Biochemist: What is the target, and where does the binder sit?

Structural biologist: It is a beta/gamma crystallin 'Greek key' domain-containing protein from Bacillales. The binder, a nanobody, covers strands and loops where aromatic and aliphatic side chains mix with charged ones. All structures and outcomes here are computer predictions, not measurements.

Biochemist: The target sequence is: MIYNHLGYDLDVRASVNTFYEHINGDGHKYTLLSGESQEYVGDWWNDRISSVRVGPKTLVILFEHRGFKGRIKYLENLGDTPQLFNIHQGWSNDKISSIVTYRLC

The starting nanobody is: QVQLQESGGGLVQPGGSLRLSCAASGFTLSDYFMSWVRQAPGEGREWVSTISRRSGNTYYADSVKGRFTIARDNVKNTLYLLMDSLKSDDTAVYYCARADKYDYDVDYWGQGTQVTVSS

Predicted complex (target, then binder):
Amino acid sequence: MIYNHLGYDLDVRASVNTFYEHINGDGHKYTLLSGESQEYVGDWWNDRISSVRVGPKTLVILFEHRGFKGRIKYLENLGDTPQLFNIHQGWSNDKISSIVTYRLC
Amino acid sequence: QVQLQESGGGLVQPGGSLRLSCAASGFTLSDYFMSWVRQAPGEGREWVSTISRRSGNTYYADSVKGRFTIARDNVKNTLYLLMDSLKSDDTAVYYCARADKYDYDVDYWGQGTQVTVSS
Repeated sequence: MIYNHLGYDLDVRASVNTFYEHINGDGHKYTLLSGESQEYVGDWWNDRISSVRVGPKTLVILFEHRGFKGRIKYLENLGDTPQLFNIHQGWSNDKISSIVTYRLC
Repeated sequence: QVQLQESGGGLVQPGGSLRLSCAASGFTLSDYFMSWVRQAPGEGREWVSTISRRSGNTYYADSVKGRFTIARDNVKNTLYLLMDSLKSDDTAVYYCARADKYDYDVDYWGQGTQVTVSS
């Protein structure tokens, strides 16, 4: 395959989003490519995500409960370089359980 | 005063269509992320669709993609949800929601409009 379940075209040009255990991009981390989603972040990551580095041209939508339910927070990066968001503000416990990401056109 | 007033809900047969409206007052719609969120009986609120501030990029939950269209009329300051190919699973109260500019959390929603899809 020249390409793309992988990013033959998409992975090379796709934005990478990194989710961190602590604020300021610190602690344990994992990634999603823009366009990927998680109906549930998993038992370890549930209620642990405190910052997100959003890739270029990407909208990340964070949800309080699994299945894209509950309170909603939007992280929008319209730029060409990754942008870090600390998400410990707003909601009283940073209770993220599900995530949607979209590549902005 | 920020107000959001939804309308356009009703009873419709499966496969039918509806257009929901959300009249906004007290703020300019295009300055905010605006969403449609729905709640079926006994369920939590479920995200349906979002339109971004300014650019108007649109995003949809997988369950409605291809069937629903979110749109914004900046002259009328009104948000729409065009629903086609309705299914019984779409039965819910539909809410228009605004995200706060500072922390991007939803800070206002309307009273909701009931959509019932049944034969």

Numbering runs sequentially along each chain, without an antibody scheme. Is the first substitution, F33Y, likely to make the binder stickier?

Structural biologist: No, likely less sticky. The binder's Phe33, in CDR1, rests against target Leu59, Tyr74 and Glu76. Tyrosine adds only a hydroxyl, but this variant cannot be placed reliably, so no contacts explain the loss.

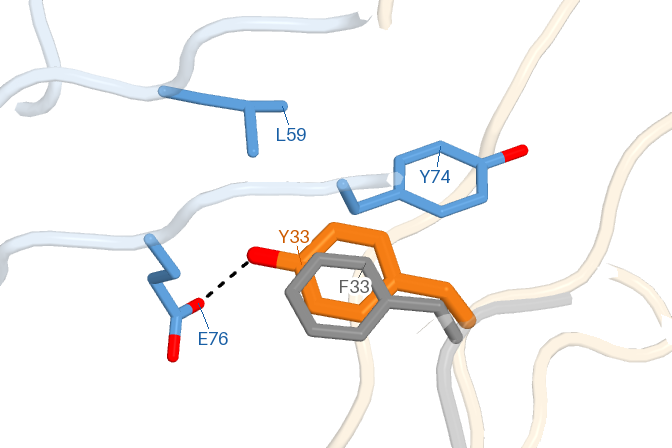
F33Y beside target Leu59, Tyr74 and Glu76, with the old side chain gray, the new one orange and target residues blue. The close-ups each come from a single predicted structure, whose polar contacts are dashed; the text goes by what most predictions agree on, which may be fewer bonds.

Biochemist: After Y59M, how well does the nanobody bind?

Structural biologist: Probably about as well as before. Its Tyr59, in CDR2, touches target Leu59, Tyr102 and Leu104, and methionine keeps the first two. Binder Trp47 picks up target Val100, while binder Thr50 loses its hydrogen bond to target Tyr74. The ring seems dispensable, but the start remains the running best.

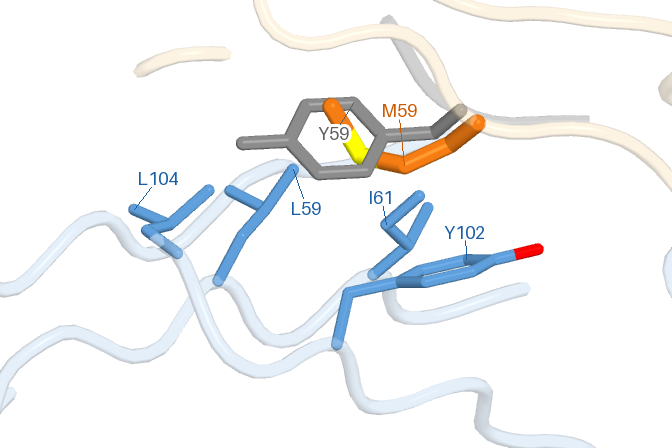
Y59M with target Leu59, Ile61, Tyr102 and Leu104.

Biochemist: Might the F33D variant bind more poorly?

Structural biologist: Yes, far poorer binding is expected. No dependable structure emerges, though I suspect that trading a nonpolar ring for a negative charge near target Glu76 is costly.

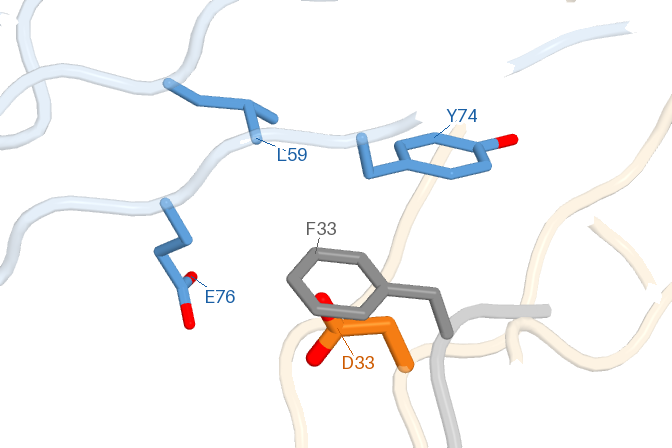
F33D with target Leu59, Tyr74 and Glu76.

Biochemist: How would F33Q change the interaction?

Structural biologist: It is predicted to weaken it. The binding geometry is again uncertain. Glutamine is uncharged but polar, and may be a poor replacement for a ring lying against target Leu59 and Tyr74.

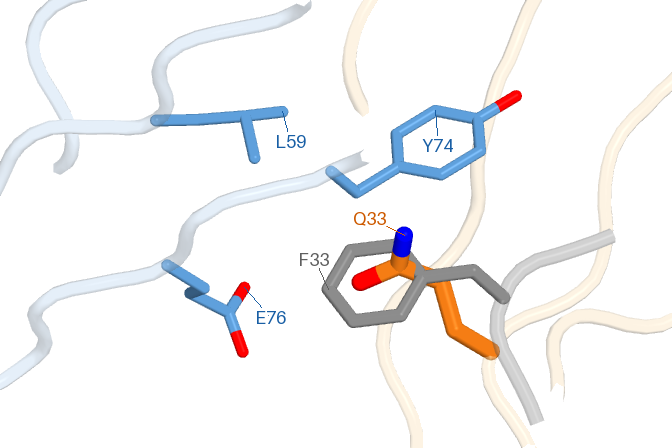
F33Q with target Leu59, Tyr74 and Glu76.

Biochemist: Does Y104G make it bind better?

Structural biologist: Yes, predicted binding goes up sharply. The binder's Tyr104, in CDR3, leans on target Tyr74, and their backbones share a hydrogen bond. Glycine keeps that bond without the ring. Binder Asp105 and Val106 now settle against target Lys73 and Ile72 respectively, although binder Trp47 leaves target Ile61. Glycine's flexibility may let the loop fit more closely. This becomes the running best.

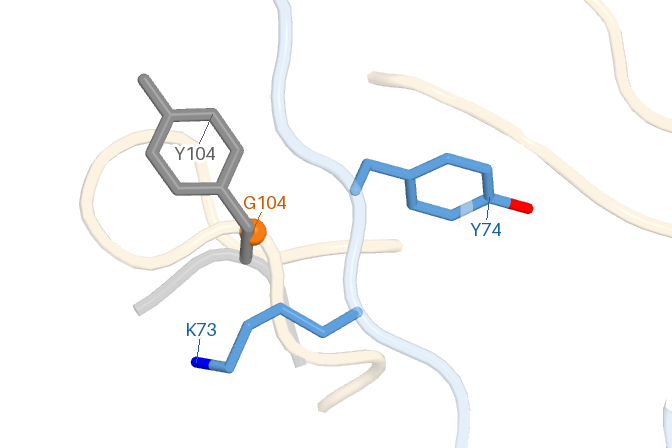
Y104G with target Lys73 and Tyr74.

Biochemist: On that background, is D105I likely to make it stickier?

Structural biologist: No, likely less sticky. Binder Asp105 forms a salt bridge with target Lys73 and a hydrogen bond with target Trp91. Isoleucine still touches both but can make neither bond, which probably outweighs binder Trp47 regaining target Ile61.

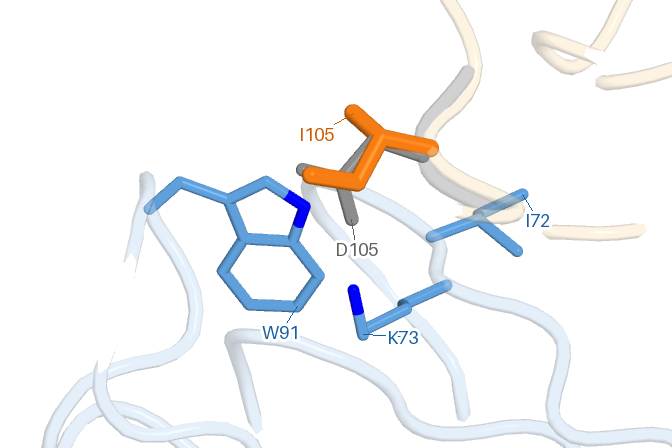
D105I with target Ile72, Lys73 and Trp91.

Biochemist: How well does it bind after T50W?

Structural biologist: Probably far less well than before. The binder's Thr50, in CDR2, sits against target Tyr74 and hydrogen-bonds to it. Tryptophan may simply be too large there, though the variant yields no trustworthy complex to inspect.

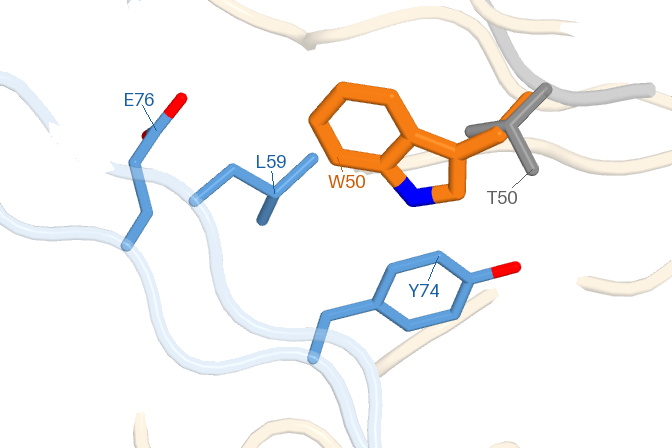
T50W with target Leu59, Tyr74 and Glu76.

Biochemist: Would you expect poorer binding from D100S?

Structural biologist: Yes, much poorer binding is expected. Neither aspartate nor serine at this CDR3 position touches the target consistently. Yet packing disappears between binder Phe33, Asp105 and Val106 and target Tyr74, Lys73 and Ile72 respectively, while binder Trp47 regains target Ile61. My inference is that Asp100 helps hold its own loop in shape.

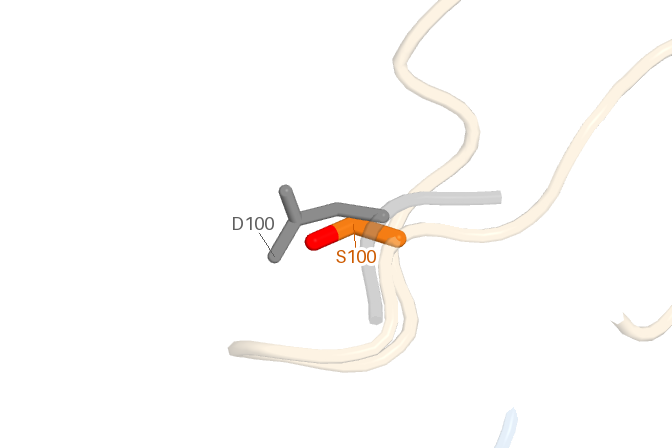
D100S, with no target residue near enough to be drawn.

Biochemist: How would F33D change the interaction now that the binder carries Gly104?

Structural biologist: It should weaken it greatly. Here the modelled aspartate gives up the ring's packing and lies close to target Glu76, where like charges would repel. Binder Thr50 also loses hold of target Tyr74, and binder Trp47 trades target Ile72 for Ile61. A new hydrogen bond from binder Tyr59 to the backbone of target Arg103 apparently cannot compensate.

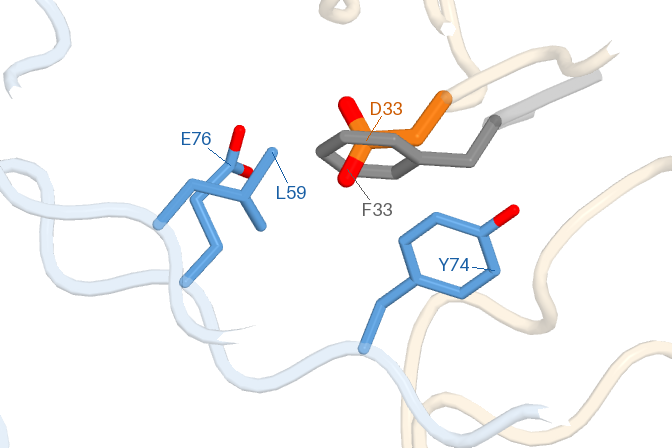
F33D with target Leu59, Tyr74 and Glu76.

Biochemist: And does F33Y improve binding on this background?

Structural biologist: No, it is predicted to bind worse. Tyrosine keeps the ring's contacts and adds a hydrogen bond to target Glu76. However, binder Val106 loses its packing and backbone hydrogen bond with target Ile72, and binder Asp105 stops packing against target Lys73. Accommodating the hydroxyl may shift CDR3 out of place.

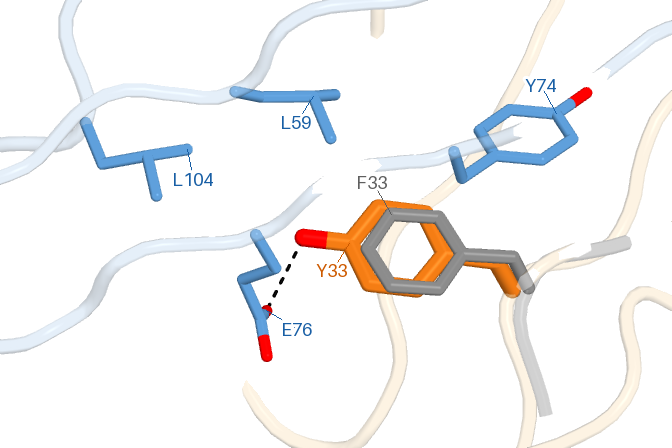
F33Y with target Leu59, Tyr74, Glu76 and Leu104.

Biochemist: Is Y59R likely to make the binder stickier?

Structural biologist: No, likely far less sticky. In the running best, binder Tyr59 contacts target Leu59 and Tyr102. Arginine lies along target Val100 and Tyr102 and hydrogen-bonds to the backbones of target Gly35 and Thr101. Meanwhile binder Asp105 loses its packing, and binder Val106 its backbone bond. A charge may be unwelcome on this largely nonpolar patch, and its new bonds may pull the binder askew.

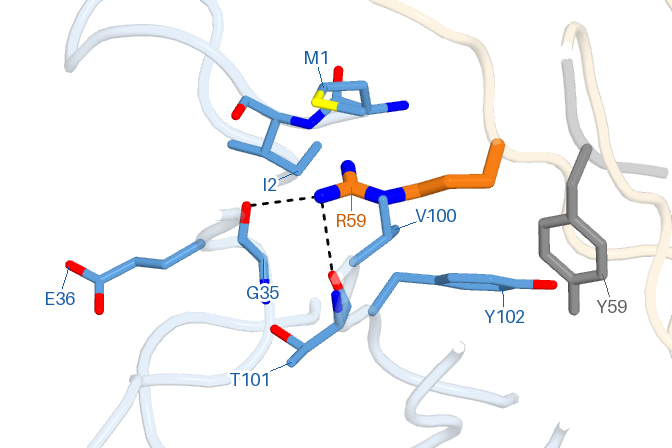
Y59R with target residues including Gly35, Val100, Thr101 and Tyr102.

Biochemist: After R54T, how well does it bind?

Structural biologist: Probably less well than before. Neither residue at this CDR2 position makes a lasting target contact, and the only change is that binder Trp47 regains target Ile61. The contacts don't explain this result.

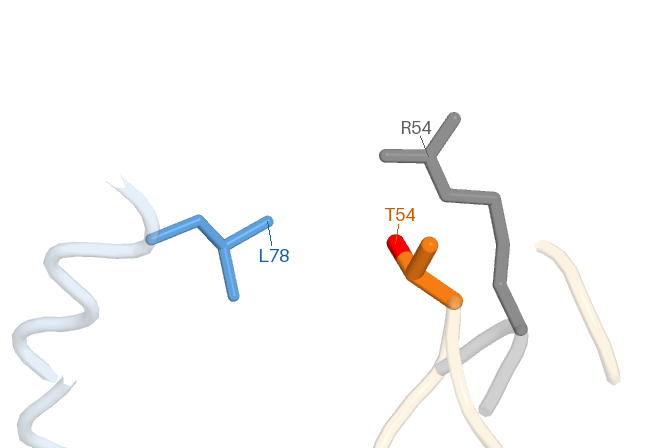
R54T with target Leu78.

Biochemist: Might the Y59I variant bind more poorly?

Structural biologist: No; it is expected to bind better. Isoleucine keeps contact with target Tyr102 and lets go of target Leu59. Binder Trp47 now reaches target Val100, and binder Asn57 meets target Tyr102 and Leu104, though binder Asp105 loses its packing. A compact, branched hydrophobic residue may let its neighbours draw closer. The running best now carries Y104G and Y59I.

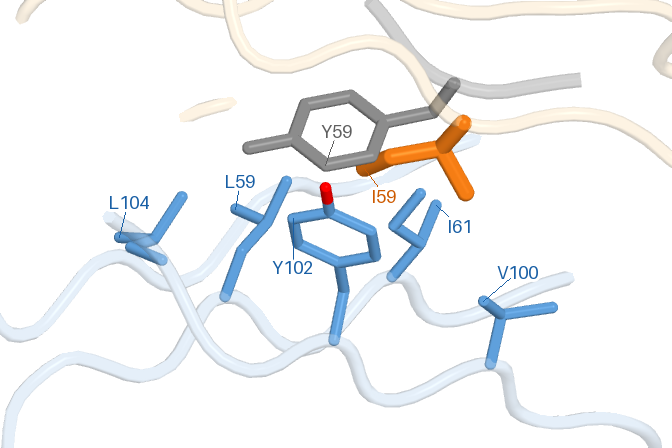
Y59I with target Leu59, Ile61, Val100, Tyr102 and Leu104.

Biochemist: How would D103L change the interaction?

Structural biologist: It would likely weaken it. The binder's Asp103, in CDR3, hydrogen-bonds to target Lys73 through its backbone, and so does leucine. Binder Ser35 gains a hydrogen bond to target Tyr74, but binder Val106 loses both its packing and its backbone bond with target Ile72. The aspartate may help through its charge or by shaping the loop.

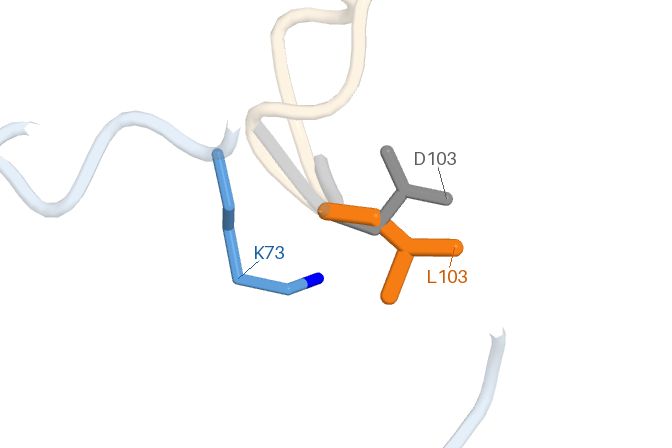
D103L with target Lys73.

Biochemist: Does D103Q make it bind better?

Structural biologist: No, predicted binding is worse. The backbone bond to target Lys73 survives, binder Ser35 again gains its bond, and binder Val106 again loses its backbone bond. Since a polar replacement also falls short, the negative charge near that lysine may be what matters.

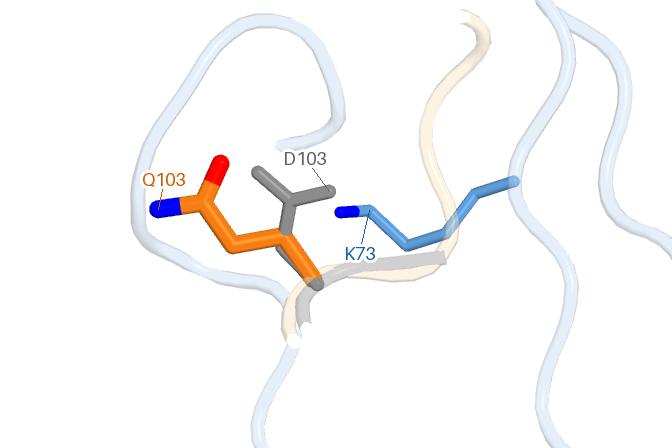
D103Q with target Lys73.

Biochemist: Is A99H likely to make it stickier?

Structural biologist: No, likely much less sticky. Binder Ala99, in CDR3, tucks its methyl group against target Tyr74. There may be no room for a histidine ring, but the variant's placement is too uncertain to show a clash.

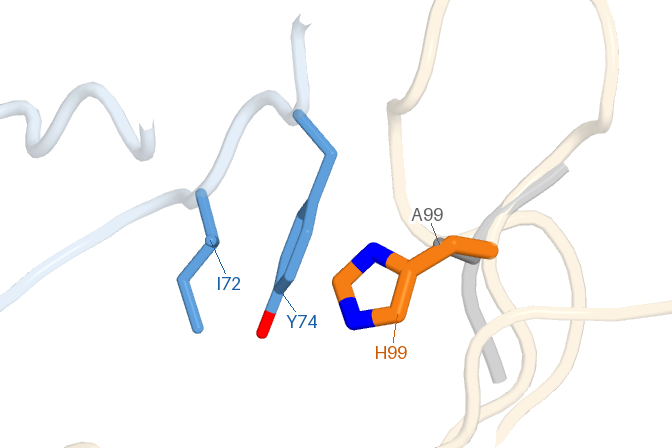
A99H with target Ile72 and Tyr74.

Biochemist: How well does it bind after G104E?

Structural biologist: Probably less well than the running best. Glutamate keeps glycine's backbone bond to target Tyr74 and adds packing there, while binder Asp105 regains packing on target Trp91. But it also brings a negative charge close to target Glu76. Repulsion, lost flexibility or both could outweigh the added contact.

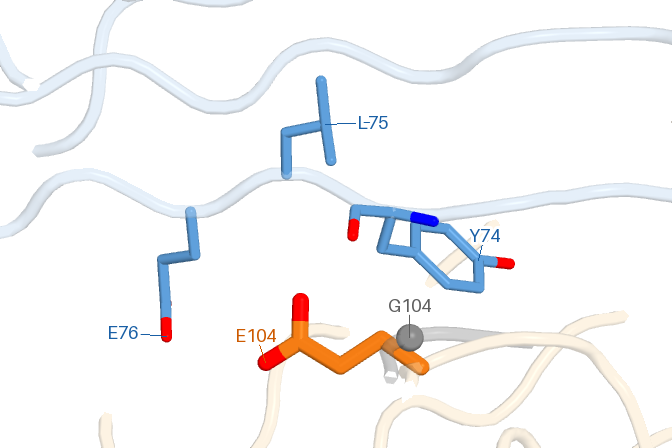
G104E with target Tyr74, Leu75 and Glu76.

Biochemist: Might the F33I trial give poorer binding?

Structural biologist: No; better binding is predicted. Isoleucine stays against target Tyr74 and Glu76 but no longer reaches target Leu59. Binder Ser35 gains a hydrogen bond to target Tyr74 as binder Thr50 loses contact with it. Binder Arg53 adds packing against target Glu76, and binder Val106 loses its backbone bond, so that bond seems dispensable. A smaller side chain that stays nonpolar may fit better here, and the substitution is kept.

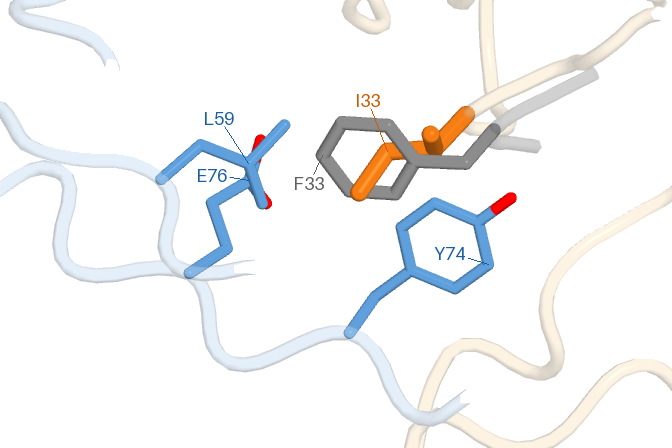
F33I with target Leu59, Tyr74 and Glu76.

Biochemist: Which design comes out best overall?

Structural biologist: The one combining F33I, Y59I and Y104G. It is predicted to bind far better than the start, with a confidently modelled interface. Its sequence is: QVQLQESGGGLVQPGGSLRLSCAASGFTLSDYIMSWVRQAPGEGREWVSTISRRSGNTIYADSVKGRFTIARDNVKNTLYLLMDSLKSDDTAVYYCARADKYDGDVDYWGQGTQVTVSS

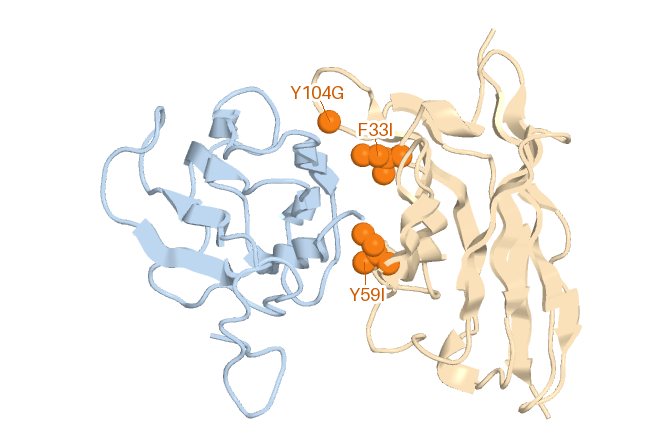
The whole final complex, with the target pale blue, the binder pale orange and side chains that differ from the start as orange spheres.

Biochemist: So what does this target want from a binder?

Structural biologist: The predictions favor modest side chains around target Tyr74: the binder's nonpolar Ile33 and Ala99, a hydrogen-bonding Ser35, and Gly104 pairing backbone to backbone. They favor a compact hydrophobic residue at binder position 59, joining binder Asn57 against target Tyr102. The framework contributes too, with binder Trp47 covering target Ile61, Phe63, Phe68, Ile72 and Val100. Charges are paired, binder Arg53 with target Glu76 and binder Asp105 with target Lys73.

They also favor keeping the binder's Arg54, Asp100 and Asp103, even though those side chains make no steady target contact. They disfavor large rings at binder positions 50 and 99, polar groups at 33, arginine at 59, and negative charge near target Glu76. An extra hydrogen bond is no guarantee of better predicted binding if the rest of the interface loosens around it.